Side-chain replacements in an antibody Fv designed against a DUF721 protein

The target is a DUF721 domain-containing protein from Candidatus Magasanikbacteria, possibly a single domain of it: MNSMLDILNSRQNQSALVRGVTAAMIVTAANEILLKRFGKEILEHASAAYVRNETLCIACLSSIAAQEIKLIEQNFLDELNREIPRANLKKIRYLS

The starting Fv, with heavy (HC) and light (LC) chains each numbered sequentially: VH: EVQLQQSGAELARPGASVKLSCKASGYTFTSYYMQWVKQRPGQGLEWIGAIYPGSGNTRYIQNFKGKATLTADKSSSTAYMQLSSLASEDSAVYYCARALGRFSPGAMDYWGQGTSVTVSS VL: DIVMTQSPASLSMAIGEKVTIRCITSTDIFNYINWYQQKPGEPPKLLISEVLGRYPGVPSRFSSSGYGTDFVFTIENMLSEDVADYYCLQGFTVPLTFGGGTKLEIK

Folding the sequences together gives this model.
Amino acid sequence: MNSMLDILNSRQNQSALVRGVTAAMIVTAANEILLKRFGKEILEHASAAYVRNETLCIACLSSIAAQEIKLIEQNFLDELNREIPRANLKKIRYLS
Amino acid sequence: EVQLQQSGAELARPGASVKLSCKASGYTFTSYYMQWVKQRPGQGLEWIGAIYPGSGNTRYIQNFKGKATLTADKSSSTAYMQLSSLASEDSAVYYCARALGRFSPGAMDYWGQGTSVTVSS
Amino acid sequence: DIVMTQSPASLSMAIGEKVTIRCITSTDIFNYINWYQQKPGEPPKLLISEVLGRYPGVPSRFSSSGYGTDFVFTIENMLSEDVADYYCLQGFTVPLTFGGGTKLEIK
């Protein structure tokens, strides 16, 4: 895992494959944070789906799950950006 | 109104087991973690663990693994904690408390009145 | 497990004075701090939560500040009704952990 983080932080080794791995790592980390902050039950109602334009998109099957995640939105972004600094995420979009 | 009604005081001998109950009303029992907290006389608060009644999922602090067992009965909206192999250090007030948010343990906004457990030889 | 170091263990204050209670955490918990008040014979009462800030009905003289590992709880203009034990709680990760508590008395 540390070597993957090193690749993500390298500005000189970016490729289409590395860019695809970077987006996948952000989504994976986001789903891990959902699990840590809410427990496994949240994953029946929500999952991080993709990243676009510095925005993390979270698919929500219920408005209640979206509401709960929104209450900790800034902490969620701060935690994710700490784990993957180059992600530089600015906001979350909740998809129904 | 949200209410958590705990069972009455327990007097037990060393080595015995007791089962404490916490009956919930006024909210959707299966959607919030129920958490348990210990307080020895004149001492601070100690988190024991939590159960999500919707799934039965439990979490424990290491000190209480093997000592405490958390269960929930969805049909009666009642959470339970069984304490086994009682010793003098288990004499305390035990609280149940509902998690503030859904889907996770966390801050506790509604508390039961507490159940006193006394272990005497 | 996250260790919560709460200080002071006891504090005597005059009516109208400012009360300051600190919690230091062993690991970065962002702002996932919660504060409780407990009077004798009663369960703890939530004053400030990480999610809502000041819990509904709690007077504005109670506040919390801090981020990361160093948190401060403040009572402006202490009243006699504020005599109680106070606890911090981290809600960042399971197992949840309390600070050791602060007994607040009138001088």

All structures and binding outcomes described here are computational predictions rather than measurements.

(1) The first variant combines HC Ser55 to Thr with LC Phe92 to Leu. The serine hydrogen-bonds to target Glu41, while the phenylalanine lies against target Arg37 and hydrogen-bonds to it through the backbone. The variant ranks far lower, and the starting design remains the parent sequence. No reliable complex is predicted, so the effect of a branched threonine cannot be separated from that of losing an aromatic ring.

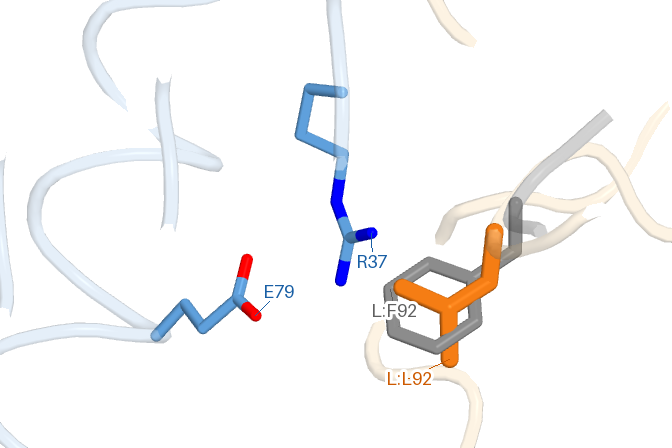
LC Phe92 to Leu beside target Arg37 and Glu79, with the old side chain gray, the new one orange and target residues blue. Each close-up shows one of several predicted models, with close polar atoms joined by dashes; the discussion ignores those that don't recur across predictions.

(2) HC Tyr52 to Phe is paired with HC Phe103 to Val. The tyrosine touches target Glu41, and the phenylalanine, in CDR-H3, sits among target Phe38, Glu41, Ile42, His45 and Glu68. Predicted affinity decreases sharply, and both replacements are dropped. The binding mode becomes uncertain, plausibly because valine is too small to span that surface, although the missing tyrosine hydroxyl may also matter.

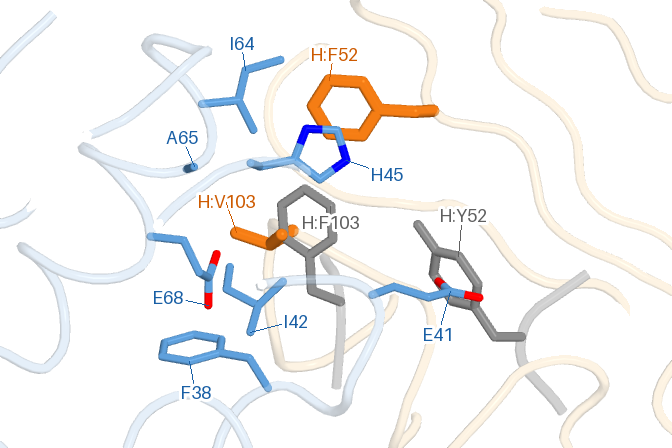
HC Tyr52 to Phe and HC Phe103 to Val, with target Phe38, Glu41, Ile42, His45 and Glu68.

(3) LC Phe30 to Tyr alters a CDR-L1 ring resting on target Asp78, Glu79 and Arg82, and LC Phe92 to Asn replaces the CDR-L3 ring beside target Arg37. The pair is computed to be unfavorable, leaving the parent sequence unchanged. Added polarity may weaken packing at either site, but there is no dependable structure to confirm this.

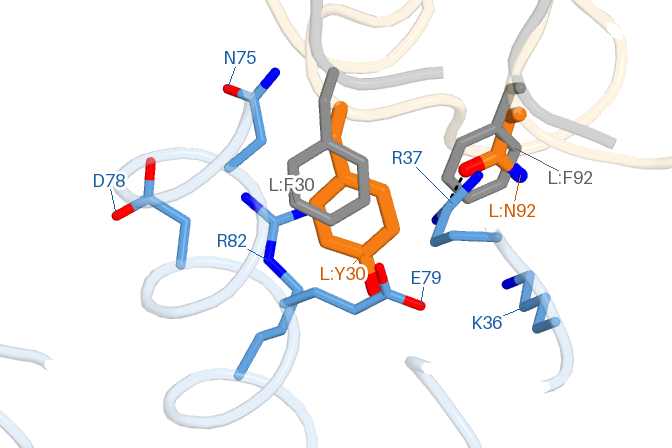
LC Phe30 to Tyr and LC Phe92 to Asn near target Arg37, Asp78, Glu79 and Arg82.

(4) HC Tyr52 to Trp enlarges the CDR-H2 ring against target Glu41, while LC Val94 to Asn changes a CDR-L3 residue with no consistent target contact. This variant ranks higher and becomes the parent sequence. The tryptophan still rests on target Glu41, the asparagine makes no lasting contact, and LC Tyr32 now reaches target Ile72. A broader ring may cover the glutamate's methylene groups better, though the gain cannot be assigned to either replacement alone.

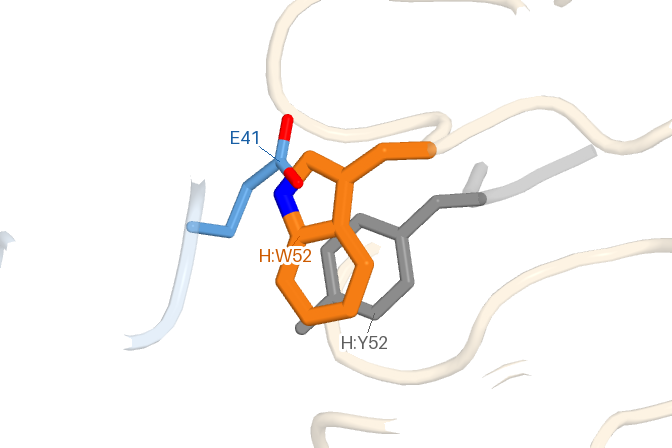
HC Tyr52 to Trp next to target Glu41.

(5) HC Trp52 to Asp exchanges that same ring on target Glu41 for a short acidic side chain. The replacement is expected to reduce affinity greatly, so tryptophan stays. The Fv can no longer be placed with confidence. Lost packing and repulsion between neighboring carboxylates are both likely causes.

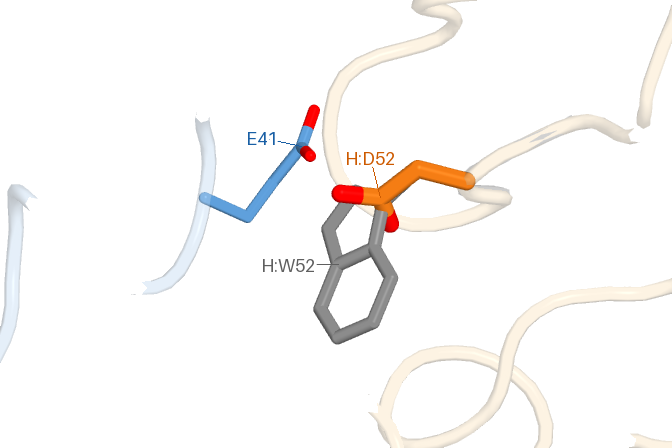
HC Trp52 to Asp beside target Glu41, with the variant superimposed on the earlier design's pose.

(6) HC Gly101 to Leu adds a side chain where CDR-H3 only grazes target Glu68. Predicted affinity increases, and the leucine is carried forward. It packs against target Glu68, while target Gly39 gains a contact with HC Tyr33 and a backbone-to-backbone hydrogen bond with HC Phe103. The benefit belongs to this single replacement, which probably fills unused space and may help settle the loop.

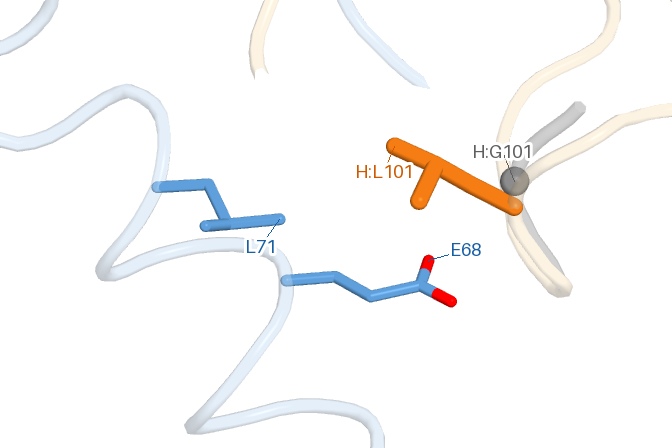
HC Gly101 to Leu with target Glu68 and Leu71.

(7) HC Arg102 to Leu is combined with LC Phe92 to Leu. The arginine leans on target Ile64 and makes a backbone hydrogen bond to target Glu68, and the phenylalanine covers target Arg37. The combination is predicted to be very harmful and is discarded. No convincing binding mode emerges. Both variants containing LC Leu92 fare badly, which casts suspicion on it, but neither tests it alone.

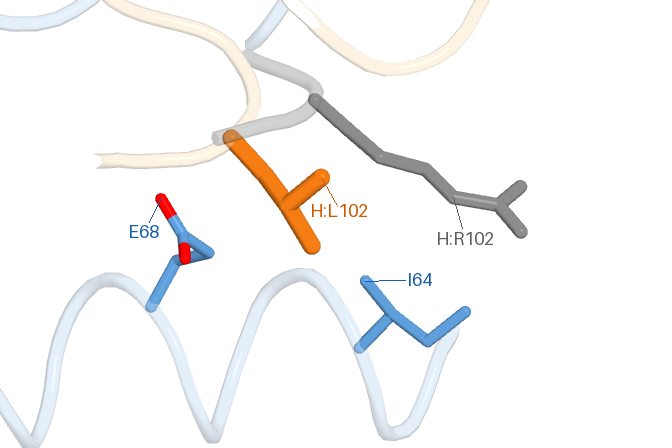
HC Arg102 to Leu near target Ile64 and Glu68.

(8) Two CDR-H3 neighbors change together, HC Leu101 to Met and HC Arg102 to Lys. The leucine touches target Glu68, and the arginine contacts target Ile64 and Glu68. The variant ranks lower than the parent sequence, which is retained. Methionine keeps the old contact and adds target Phe38, and lysine reproduces the contacts of arginine. However, HC Tyr33 loses target Gly39 and LC Leu52 loses target Leu71, suggesting that even conservative replacements here can disturb the fit elsewhere.

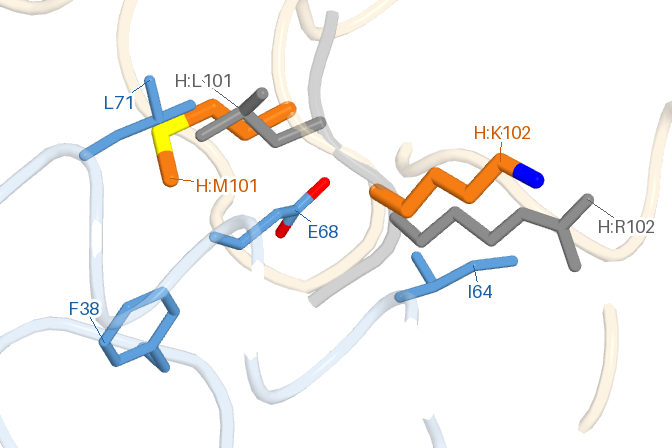
HC Leu101 to Met and HC Arg102 to Lys among target Phe38, Ile64, Glu68 and Leu71.

(9) HC Asn57 to Leu accompanies HC Ser104 to Gln. The asparagine, in CDR-H2, touches target Lys40 and hydrogen-bonds to target Glu41; the serine, in CDR-H3, touches target Phe38 and hydrogen-bonds to the backbone of target Arg37. A large decrease in predicted affinity follows, and neither is kept. The modelled complex is too uncertain to show why. A leucine side chain cannot hydrogen-bond as asparagine does, and a long polar glutamine may fit poorly beside target Phe38.

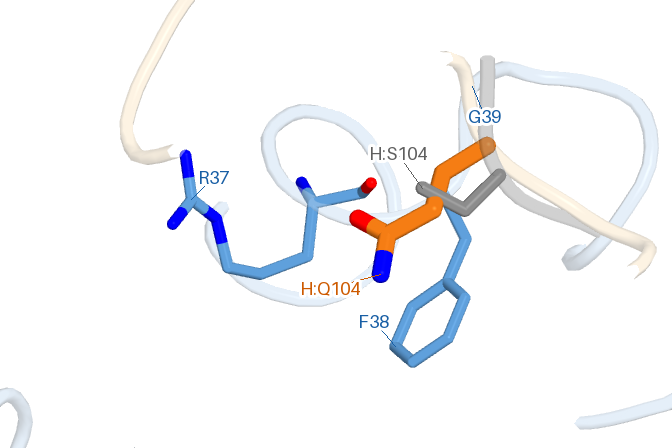
HC Ser104 to Gln beside target Arg37, Phe38 and Gly39.

(10) LC Phe30 to Arg and LC Tyr32 to Gly replace two CDR-L1 rings. The first lies along target Asn75, Asp78, Glu79 and Arg82, and the second against target Arg37, Ile72 and Asn75. Together they are computed to be strongly unfavorable, and the parent sequence stands. With no trustworthy complex, the explanation is tentative: glycine gives up side-chain packing, and arginine may be repelled by target Arg82 despite the nearby acids.

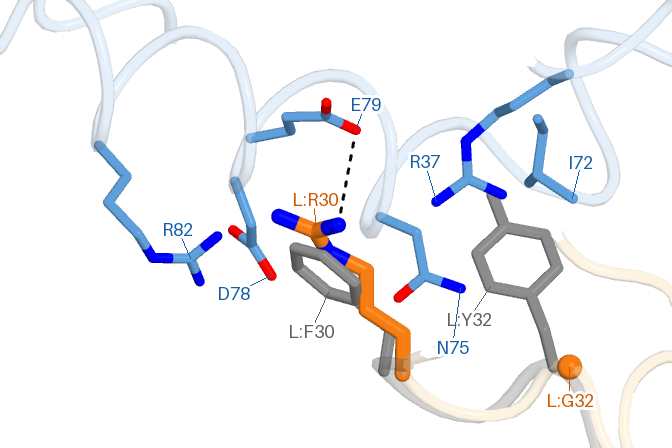
LC Phe30 to Arg and LC Tyr32 to Gly with target Arg37, Ile72, Asn75, Asp78, Glu79 and Arg82.

(11) LC Phe92 to Asn is now made alone, at the position that packs against target Arg37 and forms a backbone hydrogen bond to it. The variant ranks far lower, so phenylalanine remains. Asparagine only brushes target Lys36 and Arg37, the hydrogen bond is gone, and LC Leu52 loses contact with target Leu71. The ring probably offers the arginine a broad surface while holding the backbone in place, a reading consistent with the earlier leucine and asparagine variants.

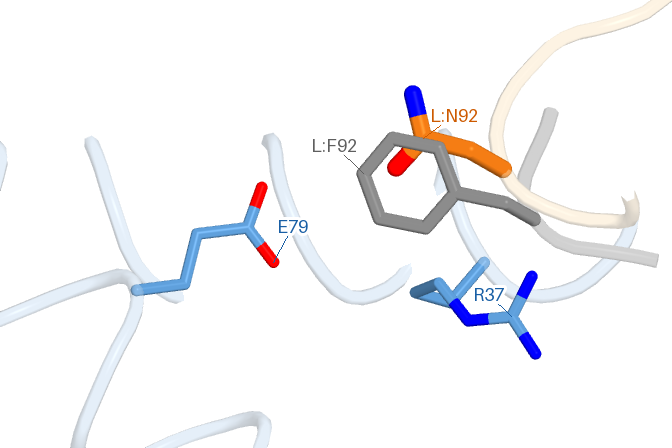
LC Phe92 to Asn near target Arg37 and Glu79.

(12) HC Tyr33 to Val is joined by HC Arg102 to Phe. The CDR-H1 tyrosine touches target Gly39 and hydrogen-bonds to target Glu41, while the arginine engages target Ile64 and Glu68. This pair is expected to reduce affinity severely and is not adopted. The prediction yields no well-defined interface. Valine lacks the reach and the hydroxyl of tyrosine, a plausible cost, but the rigid ring replacing arginine could contribute too.

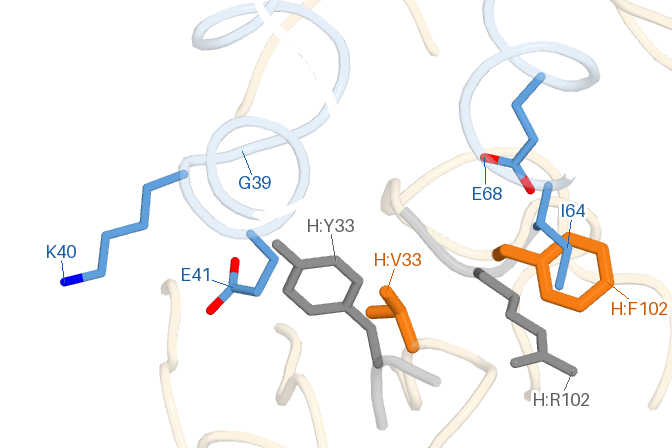
HC Tyr33 to Val and HC Arg102 to Phe with target Gly39, Glu41, Ile64 and Glu68.

(13) HC Ser104 to Leu is made with LC Asn31 to Thr. The serine contacts target Phe38 and the backbone of target Arg37, and the asparagine hydrogen-bonds to target Asn75. The pair is predicted to be helpful, and both enter the parent sequence. Threonine preserves the bond to target Asn75, while leucine rests on target Phe38 and makes a backbone hydrogen bond to target Glu68. HC Tyr33 gains a hydrogen bond to the backbone of target Phe38, HC Leu101 reaches target Leu71, and HC Phe103 packs against target Glu68. In exchange, HC Tyr33 and HC Phe103 release target Gly39, and HC Ser55 loses its bond to target Glu41. CDR-H3 appears to reseat around a nonpolar side chain, which may suit this site better than serine or glutamine, although the threonine's share is unknown.

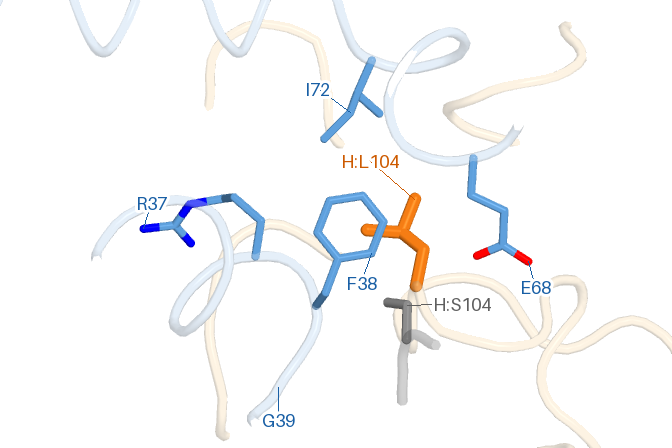
HC Ser104 to Leu among target Arg37, Phe38, Gly39, Glu68 and Ile72.

(14) LC Tyr32 to Trp enlarges the ring against target Arg37, Ile72 and Asn75, and LC Val51 to Ile lengthens the CDR-L2 residue on target Leu71. Predicted affinity decreases steeply, and the parent sequence is kept. Both new residues retain the same partners, but HC Phe103 loses target Ile64, HC Pro105 loses target Phe38, and HC Leu104 loses its bond to target Glu68. Extra light-chain bulk may push CDR-H3 out of its close fit.

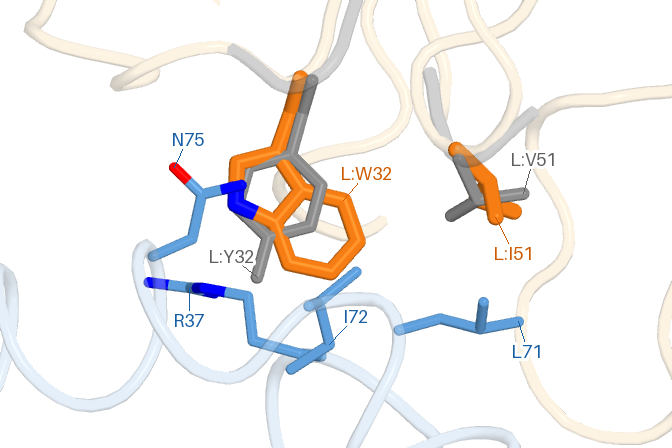
LC Tyr32 to Trp and LC Val51 to Ile beside target Arg37, Leu71, Ile72 and Asn75.

(15) LC Phe30 to Trp is paired with LC Phe92 to Asp. The former phenylalanine spans target Asn75, Asp78, Glu79 and Arg82, and the latter meets target Arg37 and Glu79. The variant is computed to be highly unfavorable and is set aside. Aspartate keeps the backbone hydrogen bond and forms a salt bridge with target Arg37, but the Fv shifts. The tryptophan misses target Asn75, LC Tyr67 loses its hydrogen bond to target Asp78, and HC Phe103 and HC Pro105 part from target Ile64 and Phe38, respectively. The new charge pair apparently cannot offset this disruption, which either replacement could cause.

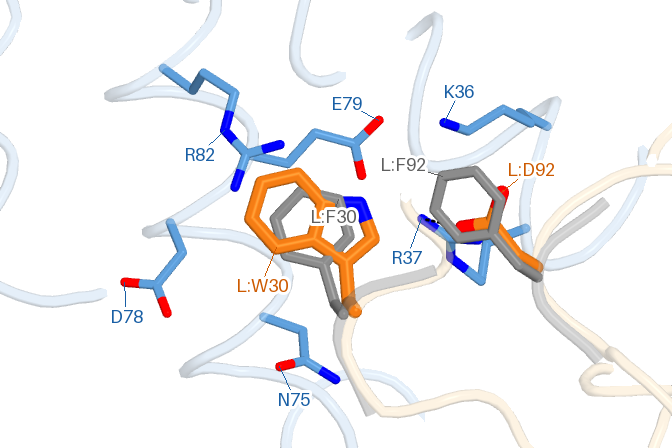
LC Phe30 to Trp and LC Phe92 to Asp with target Arg37, Asn75, Asp78, Glu79 and Arg82.

The best design overall is variant 13, which ranks far higher than the start and has a confidently predicted interface. It carries HC Tyr52 to Trp, HC Gly101 to Leu, HC Ser104 to Leu, LC Asn31 to Thr and LC Val94 to Asn.

Its sequence is: VH: EVQLQQSGAELARPGASVKLSCKASGYTFTSYYMQWVKQRPGQGLEWIGAIWPGSGNTRYIQNFKGKATLTADKSSSTAYMQLSSLASEDSAVYYCARALLRFLPGAMDYWGQGTSVTVSS VL: DIVMTQSPASLSMAIGEKVTIRCITSTDIFTYINWYQQKPGEPPKLLISEVLGRYPGVPSRFSSSGYGTDFVFTIENMLSEDVADYYCLQGFTNPLTFGGGTKLEIK

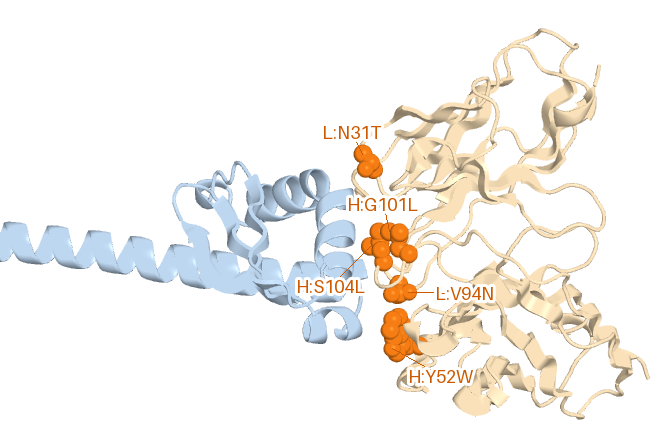
The final complex, with the target pale blue, the Fv pale orange and side chains that differ from the start as orange spheres.

For this target, the predictions favor a largely nonpolar CDR-H3 over target Phe38, Ile42, Ile64, Glu68 and Leu71. HC Phe103 lies at its center, with HC Leu101, Leu104 and Pro105 adding packing, HC Arg102 resting on target Ile64, and the loop backbone hydrogen-bonding to target Glu68. Around target Glu41, they favor a large aromatic residue at HC position 52 and hydrogen-bond donors such as HC Tyr33 and Asn57.

On the light chain, the preferred design sets the rings of LC Phe30, Tyr32 and Phe92 against target Arg37 and the helical surface from target Ile72 to Arg82, with the compact LC Val51 on target Leu71. Polar links run from LC Asp28, Thr31 and Tyr67 to target Arg82, Asn75 and Asp78, respectively.

The clearest predicted liabilities are an acid at HC position 52 and loss of the ring at LC position 92. Paired replacements also argue, less directly, against shrinking the other interface aromatics, replacing HC Arg102 or enlarging the light-chain contact residues. Although much of the site is charged, the predictions favor close packing that keeps CDR-H3 seated over a new contact gained at its expense.